The target is a death-on-curing family toxin of a type II toxin-antitoxin system from Cytophagales, possibly a single domain of the protein.

Target sequence: MITYQEALEIHQTLLEAFGGASGVREEGLLQSALDRPFAGFGESEFYKTPAEKAGAILESVVKNYPFVDGNKRTGYVLMRLLLRQFGADLQATQDEKYDFVISVASGQIAFPKIAAWIQNKLIAKGAR

Starting antibody Fv, numbered sequentially along each chain: VH: EVKLLESGPGLVQPSQTLSLTCTVSGFYIKYSGFSWVRQPPGKGLEWIAAIYLKTRKEYNSALKSRLSINRDTSKSQVFLKMNSLQTEDTAIYFCTRHVHDIPSFYWGPGTMVTVSS VL: DIQMTQSPPSLSASLGDKVTITCQASQDVDFFLAWYQQKPGKAPRQLIRYARIRLLGTPSRFSGSGSGRDFSFSISNVASEDIASYYCLQEGAELTFGAGTKLEIK

Co-folded model of the target and the binder:
């Protein structure tokens, strides 16, 4: 699971590398985004596969804007870090990544299609 | 407080199978990945096996045919098995947790394994 | 298989110096590189994750930088408690440690 403190550190590192205004706009929305992948009842989780969990965190960050700036880039990196906790990662070109994140952020694709895209690009960590 | 503690046989003979246990307290192990790392006397660190969330496992390619990593969430334990031991497998074996908020709490102290006739 | 070339294999520094250790990966590992400290007789301690993120409890005089294939780790204002071996670990593929750098204080 990704901790709140780790998410803040990732966000700050990305701002230093790529620019943007610092800060968390809505702390509750950030914590909710980090919690969403493991939400459920008892032992039953709403998001069962790594791709579904990754889609949940990405969608929450890029749509709900918990940060002041850098929500798209931070959302994508947090999604990848979650996948890597399952020994997985994504294989996609820069154009494919950009188009995907824009489609999620604008609401052009619903969650089932977000999860399906991620599943289709899923690779074992370190594969090409 | 999270603690990891390795346990193993200490001394084993060549060709035997090594079985190591990492006992984890203060954390539900289904929420983290774990790895085994070894260090031969006077030498550097070598990552040998990892178990991720759910079922994905990864092994050092040079050792893969001899290794098995598993976990038992009900016992809060992570296991390493290594077949066909040789004297070159003599090392301190460490268990480590993949989440790194406080590094000194996320590594066990290690257990020495000596492979000798 | 990703090869990690860590330099130098050993360093001798005076108190207060700045020292720099480098790791070069044979393939692109993005930002998936960690730095570890191991004091004699102790388990390794992770200091830095994702090339530049200091873990909780890592003093600010430790820093990391780089991405892709080329990574640096620096200790500013070296202190006597920094006597240790330091290792990079690439996490982009099969996990691989660098060969290590032994730091001595003179």

All structures and effects described here come from computational prediction, and none has been measured.

The first candidate is VH S104A, and predicted affinity falls sharply. S104 lies in CDR-H3 and has no steady contact with the target, yet with alanine the complex can no longer be modelled with confidence. The contacts do not explain this, although the serine hydroxyl may help shape the loop. The starting design remains the baseline.

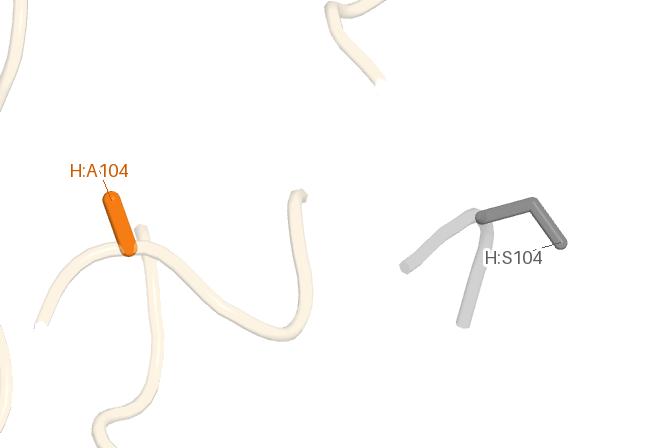
VH S104A laid onto the baseline pose, with the old side chain gray and the new one orange; target residues, blue in these close-ups, are too distant to appear. Here and below, any dashes link polar atoms that lie close in one sampled model; only those that persist from model to model count as bonds in the text.

VH Y52N with VL F32Y/Y50R is predicted to be very damaging. In the baseline, VH Y52 of CDR-H2 lies against target Q85, F86, G87 and K125 and hydrogen-bonds to K125. VL F32 of CDR-L1 rests on target R80, L81 and R84, while VL Y50 of CDR-L2 covers target I10 and L81. The candidate has no reliable pose. Since all three aromatic residues change together, the loss cannot be assigned to any one.

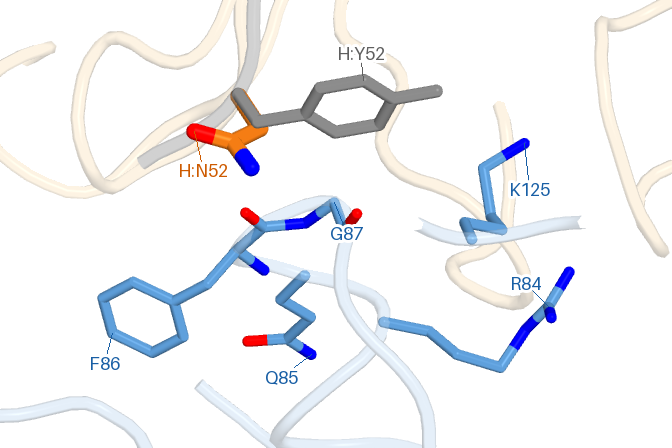
VH Y52N laid onto the baseline pose, with target R84, Q85, F86, G87 and K125.

VH D101L is expected to reduce affinity greatly. This CDR-H3 aspartate only grazes target T3, but replacing it with leucine leaves the binding mode uncertain. So light a contact does not account for the result. The loop may need a small polar or charged residue here.

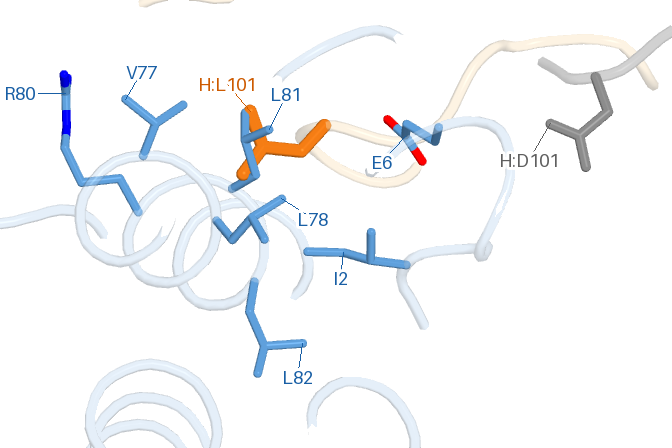
VH D101L laid onto the baseline pose, near target E6, V77, R80 and L81.

With VL L95P, predicted affinity rises. Leucine and proline at this CDR-L3 position both just brush target K125, and the hydrogen bond from VH Y52 to that lysine is lost, so the gain does not show in the contacts. Proline restricts backbone rotation and may steady the loop in a useful shape. This candidate becomes the baseline.

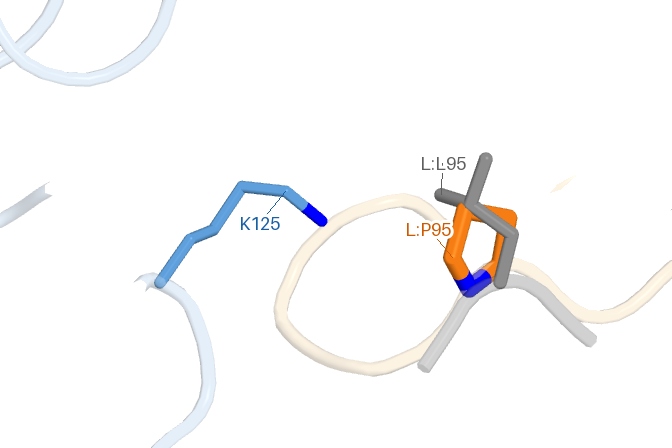
VL L95P beside target K125.

For VL A93L, also in CDR-L3, predicted affinity is much lower. The alanine makes a backbone hydrogen bond to target K125, whereas the leucine settles against target G87 and A88 and the whole pose shifts. VH E58 keeps only a packing contact with K125 in place of its salt bridge, VH Y52 stops packing against that lysine, and VL I53 leaves target I10. New hydrogen bonds from VH R56 to the target K125 backbone and from VH H100 to target E6 apparently do not compensate. The larger side chain probably cannot fit the original arrangement.

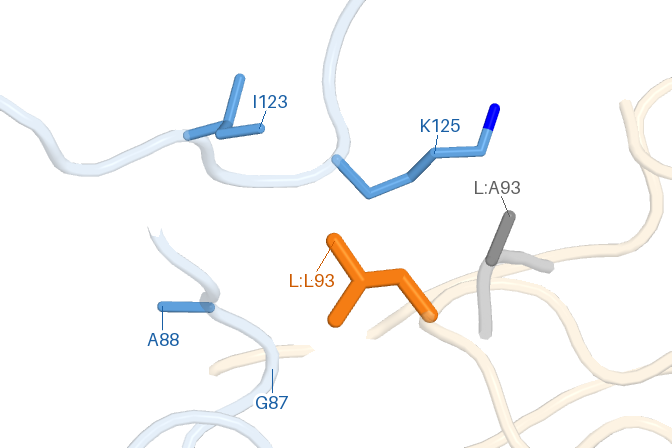
VL A93L with the old binder laid onto the new pose, showing target G87, A88, I123 and K125.

Combining VH Y31F with VL F32W/Y50R makes predicted affinity fall steeply. VH Y31, in CDR-H1, has no stable target contact in the current baseline, while the two VL rings share target L81. No dependable pose emerges. Tryptophan could crowd its site, and arginine is a poor chemical match for target I10 and L81, but neither effect is isolated here.

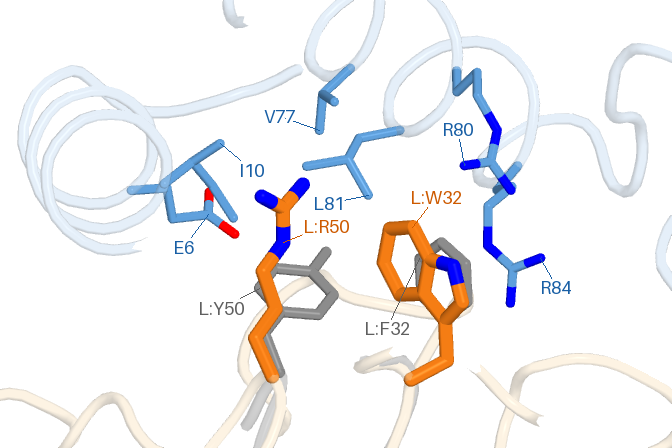
VL F32W/Y50R laid onto the baseline pose, with target E6, I10, V77, R80, L81 and R84.

VH L53V is expected to reduce affinity. Both residues at this CDR-H2 position form a main-chain hydrogen bond with target Q85 and pack against Q85 and F86. With the same partners retained, the cause is not obvious, but valine is one carbon smaller and may fill the space less completely.

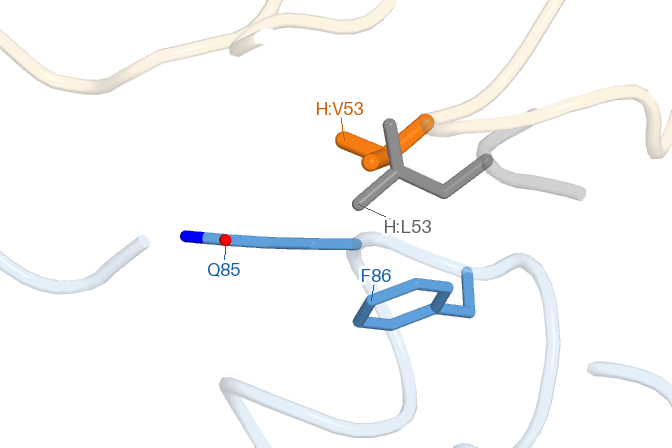
VH L53V against target Q85 and F86.

At the same position, VH L53Y is predicted to be severely damaging. Tyrosine still touches target F86 but loses both the packing and the backbone hydrogen bond with target Q85. VH K54 also comes away from F86, and VL I53 from target I10. VH Y52 trades its packing on target K125 for a hydrogen bond. Together with the valine result, this suggests a site suited to a medium-sized aliphatic side chain, where a ring displaces the backbone.

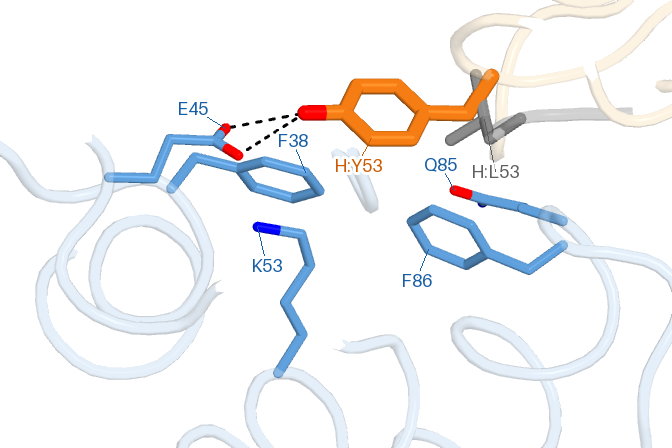
VH L53Y among target F38, E45, K53, Q85 and F86.

Predicted affinity is lower with VL R49N. Although R49 is a framework residue, it lies against target E6 and forms a salt bridge with it. Asparagine is shorter and uncharged, and it holds no lasting contact with the target. The backbone hydrogen bond from VL E91 to target K125 also disappears. Reach and positive charge both seem useful opposite this acidic part of the helix.

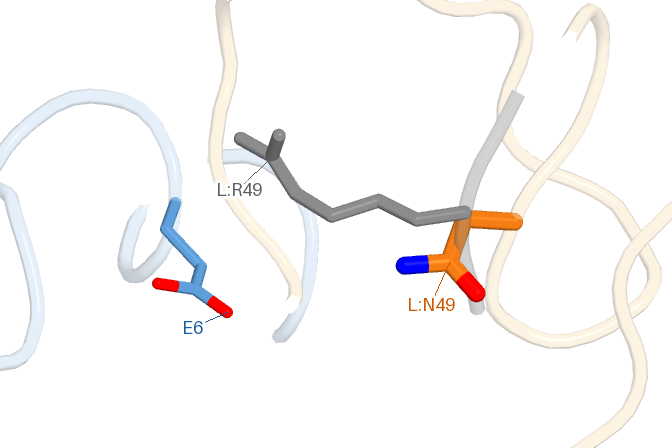
VL R49N opposite target E6.

Next door, VL Y50W is predicted to be damaging. Tryptophan keeps the tyrosine's contacts with target I10 and L81 and extends to target E6. However, VL E91 and A93 both lose their backbone hydrogen bonds to target K125, even as VH Y52 regains its own bond to that residue. The larger ring may nudge the light chain out of position, so added contact in one place can cost contact in another.

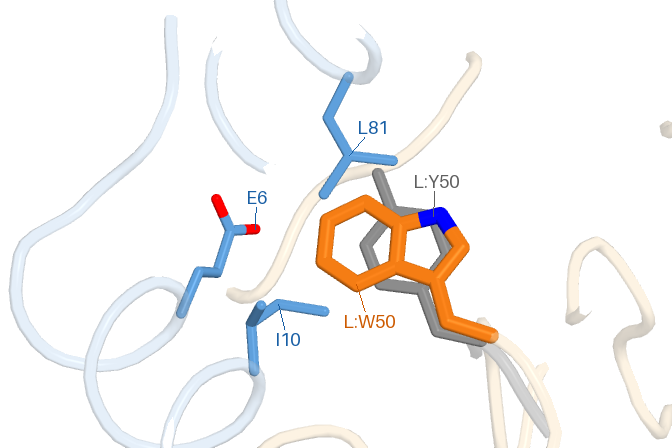
VL Y50W with target E6, I10 and L81.

VH D101N with VL R49H/P95Y is expected to reduce affinity substantially. In the baseline, VH D101 rests against target T3, VL R49 pairs with target E6, and VL P95 lightly touches target K125. The candidate cannot be placed confidently on the target. It removes two charges and the proline adopted earlier, and their separate contributions are unknown.

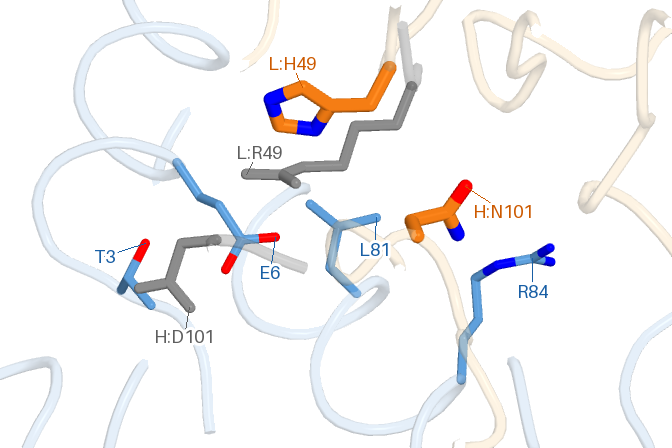
VH D101N and VL R49H laid onto the baseline pose, with target T3, E6, L81 and R84.

Predicted affinity also falls heavily for VH E58K with VL R49H/Y50H. The baseline has salt bridges from VH E58 in CDR-H2 to target K125 and from VL R49 to target E6, plus the packing of VL Y50 on target I10 and L81. The new pose is too uncertain to interpret. Lysine would face a like charge, and histidine is mostly neutral and offers less nonpolar surface than tyrosine, so any of the three substitutions could contribute.

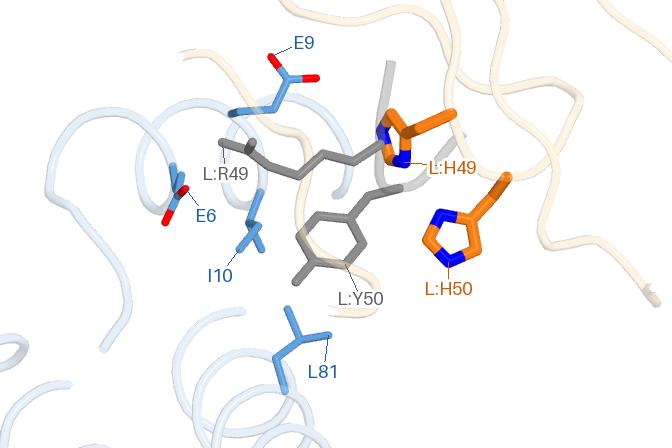
VL R49H/Y50H near target E6, E9, I10 and L81.

VL F32I, on its own, gives a far lower predicted affinity. Phenylalanine lies against target L81 and the arginines R80 and R84, and with isoleucine no trustworthy pose remains. Hydrophobicity alone therefore seems insufficient. A flat ring can lie along arginine side chains in a way that a branched group cannot. The earlier tyrosine and tryptophan came with other substitutions, so whether another ring would serve is unresolved.

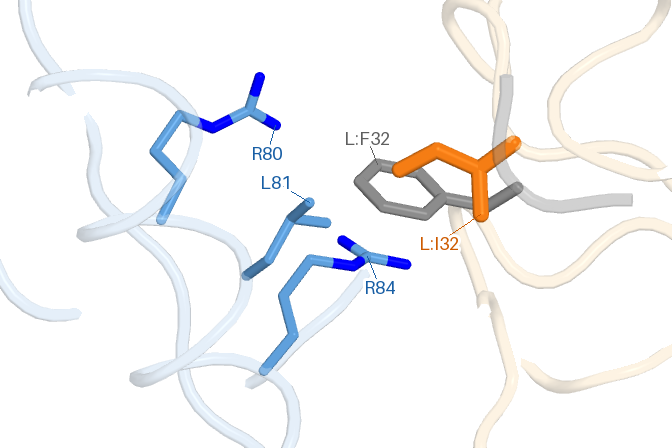
VL F32I with target R80, L81 and R84.

VL G92Y is expected to enhance affinity. The CDR-L3 glycine makes only glancing contact with target R84, K125 and G126. Tyrosine packs against G126, and its backbone hydrogen-bonds to R84 and to the G126 main chain. VL A93 now also rests on G126, and the bond from VH Y52 to target K125 returns. The substitution probably both supplies surface and limits the loop's flexibility. It joins VL P95 in the new baseline.

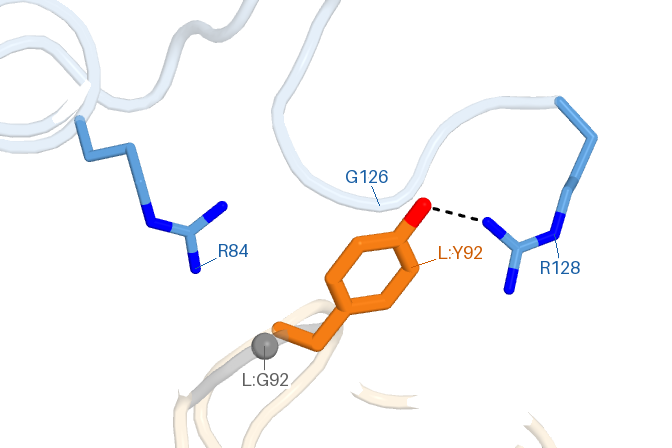
VL G92Y with target R84, G126 and R128.

With VL E91L, in the same loop, predicted affinity falls markedly. The backbone hydrogen bonds to target R84 and K125 survive. Elsewhere, VH H100 gains contact with target E6 and VH D101 with R84, while VL R49 stops packing against E6. These changes do not clearly explain so large a loss. Glutamate may be valuable for its negative charge near these basic target residues, even without a salt bridge.

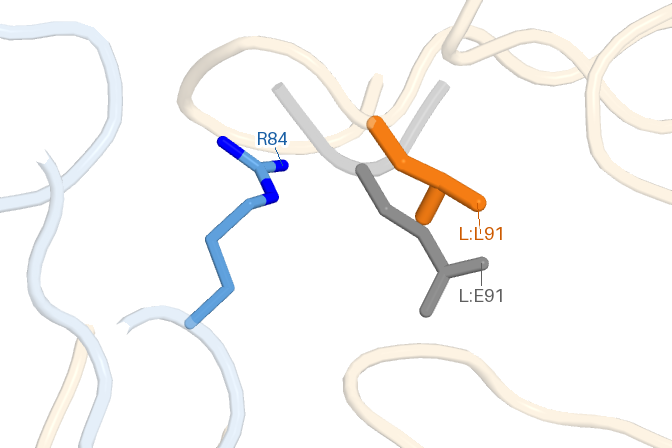
VL E91L beside target R84.

VL R52L is expected to reduce affinity. The CDR-L2 arginine lies against target T13, which the shorter leucine hardly reaches, and neighboring VL I53 loses contact with target I10. A salt bridge from VH K30 to target E43 and a hydrogen bond from VH H100 to target E6 appear without offsetting this. A long, basic side chain plausibly suits a helix that carries target E9 and E16.

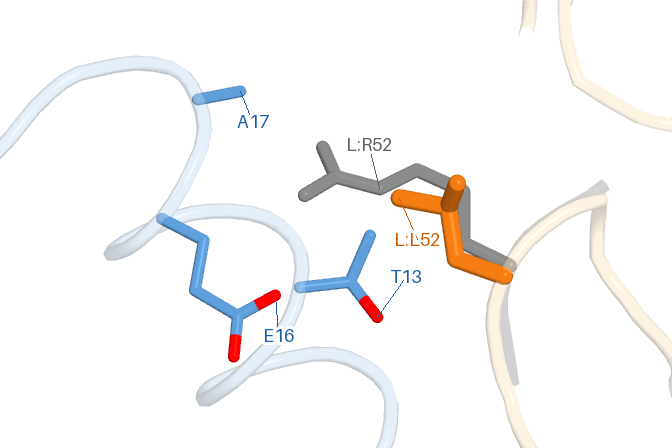
VL R52L with target T13, E16 and A17.

VH L53I/R56V with VL D30E is predicted to be advantageous. VH I53, the same size as leucine, preserves the backbone hydrogen bond to target Q85 and the packing on Q85 and F86. VH V56 in CDR-H2 gives up arginine's hydrogen bond to the target G87 backbone and its contact with target A124, and rests on F86 and G87. VL E30 in CDR-L1 keeps the salt bridge to target R80, while VL I53 loses contact with target I10 and T13. Better nonpolar packing around F86 may help, but no single substitution can be credited. All three are carried forward.

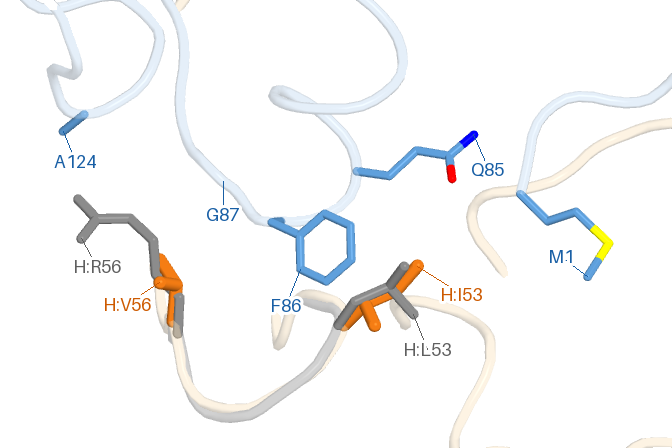
VH L53I/R56V with target M1, Q85, F86, G87 and A124.

The best design overall thus carries VH L53I/R56V and VL D30E/G92Y/L95P. Its predicted affinity is much higher than that of the starting design, and its interface is modelled with confidence.

Final sequence: VH: EVKLLESGPGLVQPSQTLSLTCTVSGFYIKYSGFSWVRQPPGKGLEWIAAIYIKTVKEYNSALKSRLSINRDTSKSQVFLKMNSLQTEDTAIYFCTRHVHDIPSFYWGPGTMVTVSS VL: DIQMTQSPPSLSASLGDKVTITCQASQDVEFFLAWYQQKPGKAPRQLIRYARIRLLGTPSRFSGSGSGRDFSFSISNVASEDIASYYCLQEYAEPTFGAGTKLEIK

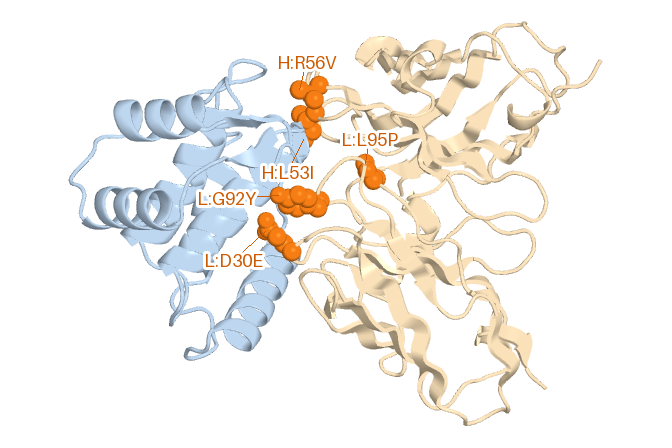
The final complex, with the target pale blue, the binder pale orange and the side chains that differ from the start shown as orange spheres.

The predictions favor a binder that fits closely around target Q85, F86 and G87 through CDR-H2. There, VH Y52 supplies a ring, VH position 53 takes leucine or isoleucine while keeping its backbone bond to Q85, and valine is compatible with VH position 56. On the target helices, they favor VL F32 against R80, L81 and R84, and VL Y50 against I10 and L81.

Complementary charges surround this packing in the final model. Acidic VL E30 and VH E58 meet target R80 and K125, while VL R49 pairs with target E6 and E9, and VL R52 with target E16. CDR-L3 holds target R84, K125 and G126 largely through its backbone and does best with glutamate at 91, tyrosine at 92, a small residue at 93 and proline at 95. Its tyrosine also packs on target R128.

The predictions argue against extra bulk at VL 50 or 93, valine or tyrosine at VH 53, isoleucine at VL 32, and shorter, neutral replacements for the two VL arginines. They also favor leaving VH D101 and S104 alone: although D101 ends up near the like charge of target E6 and S104 has no steady target contact, every substitution tried at these positions comes with a large predicted loss.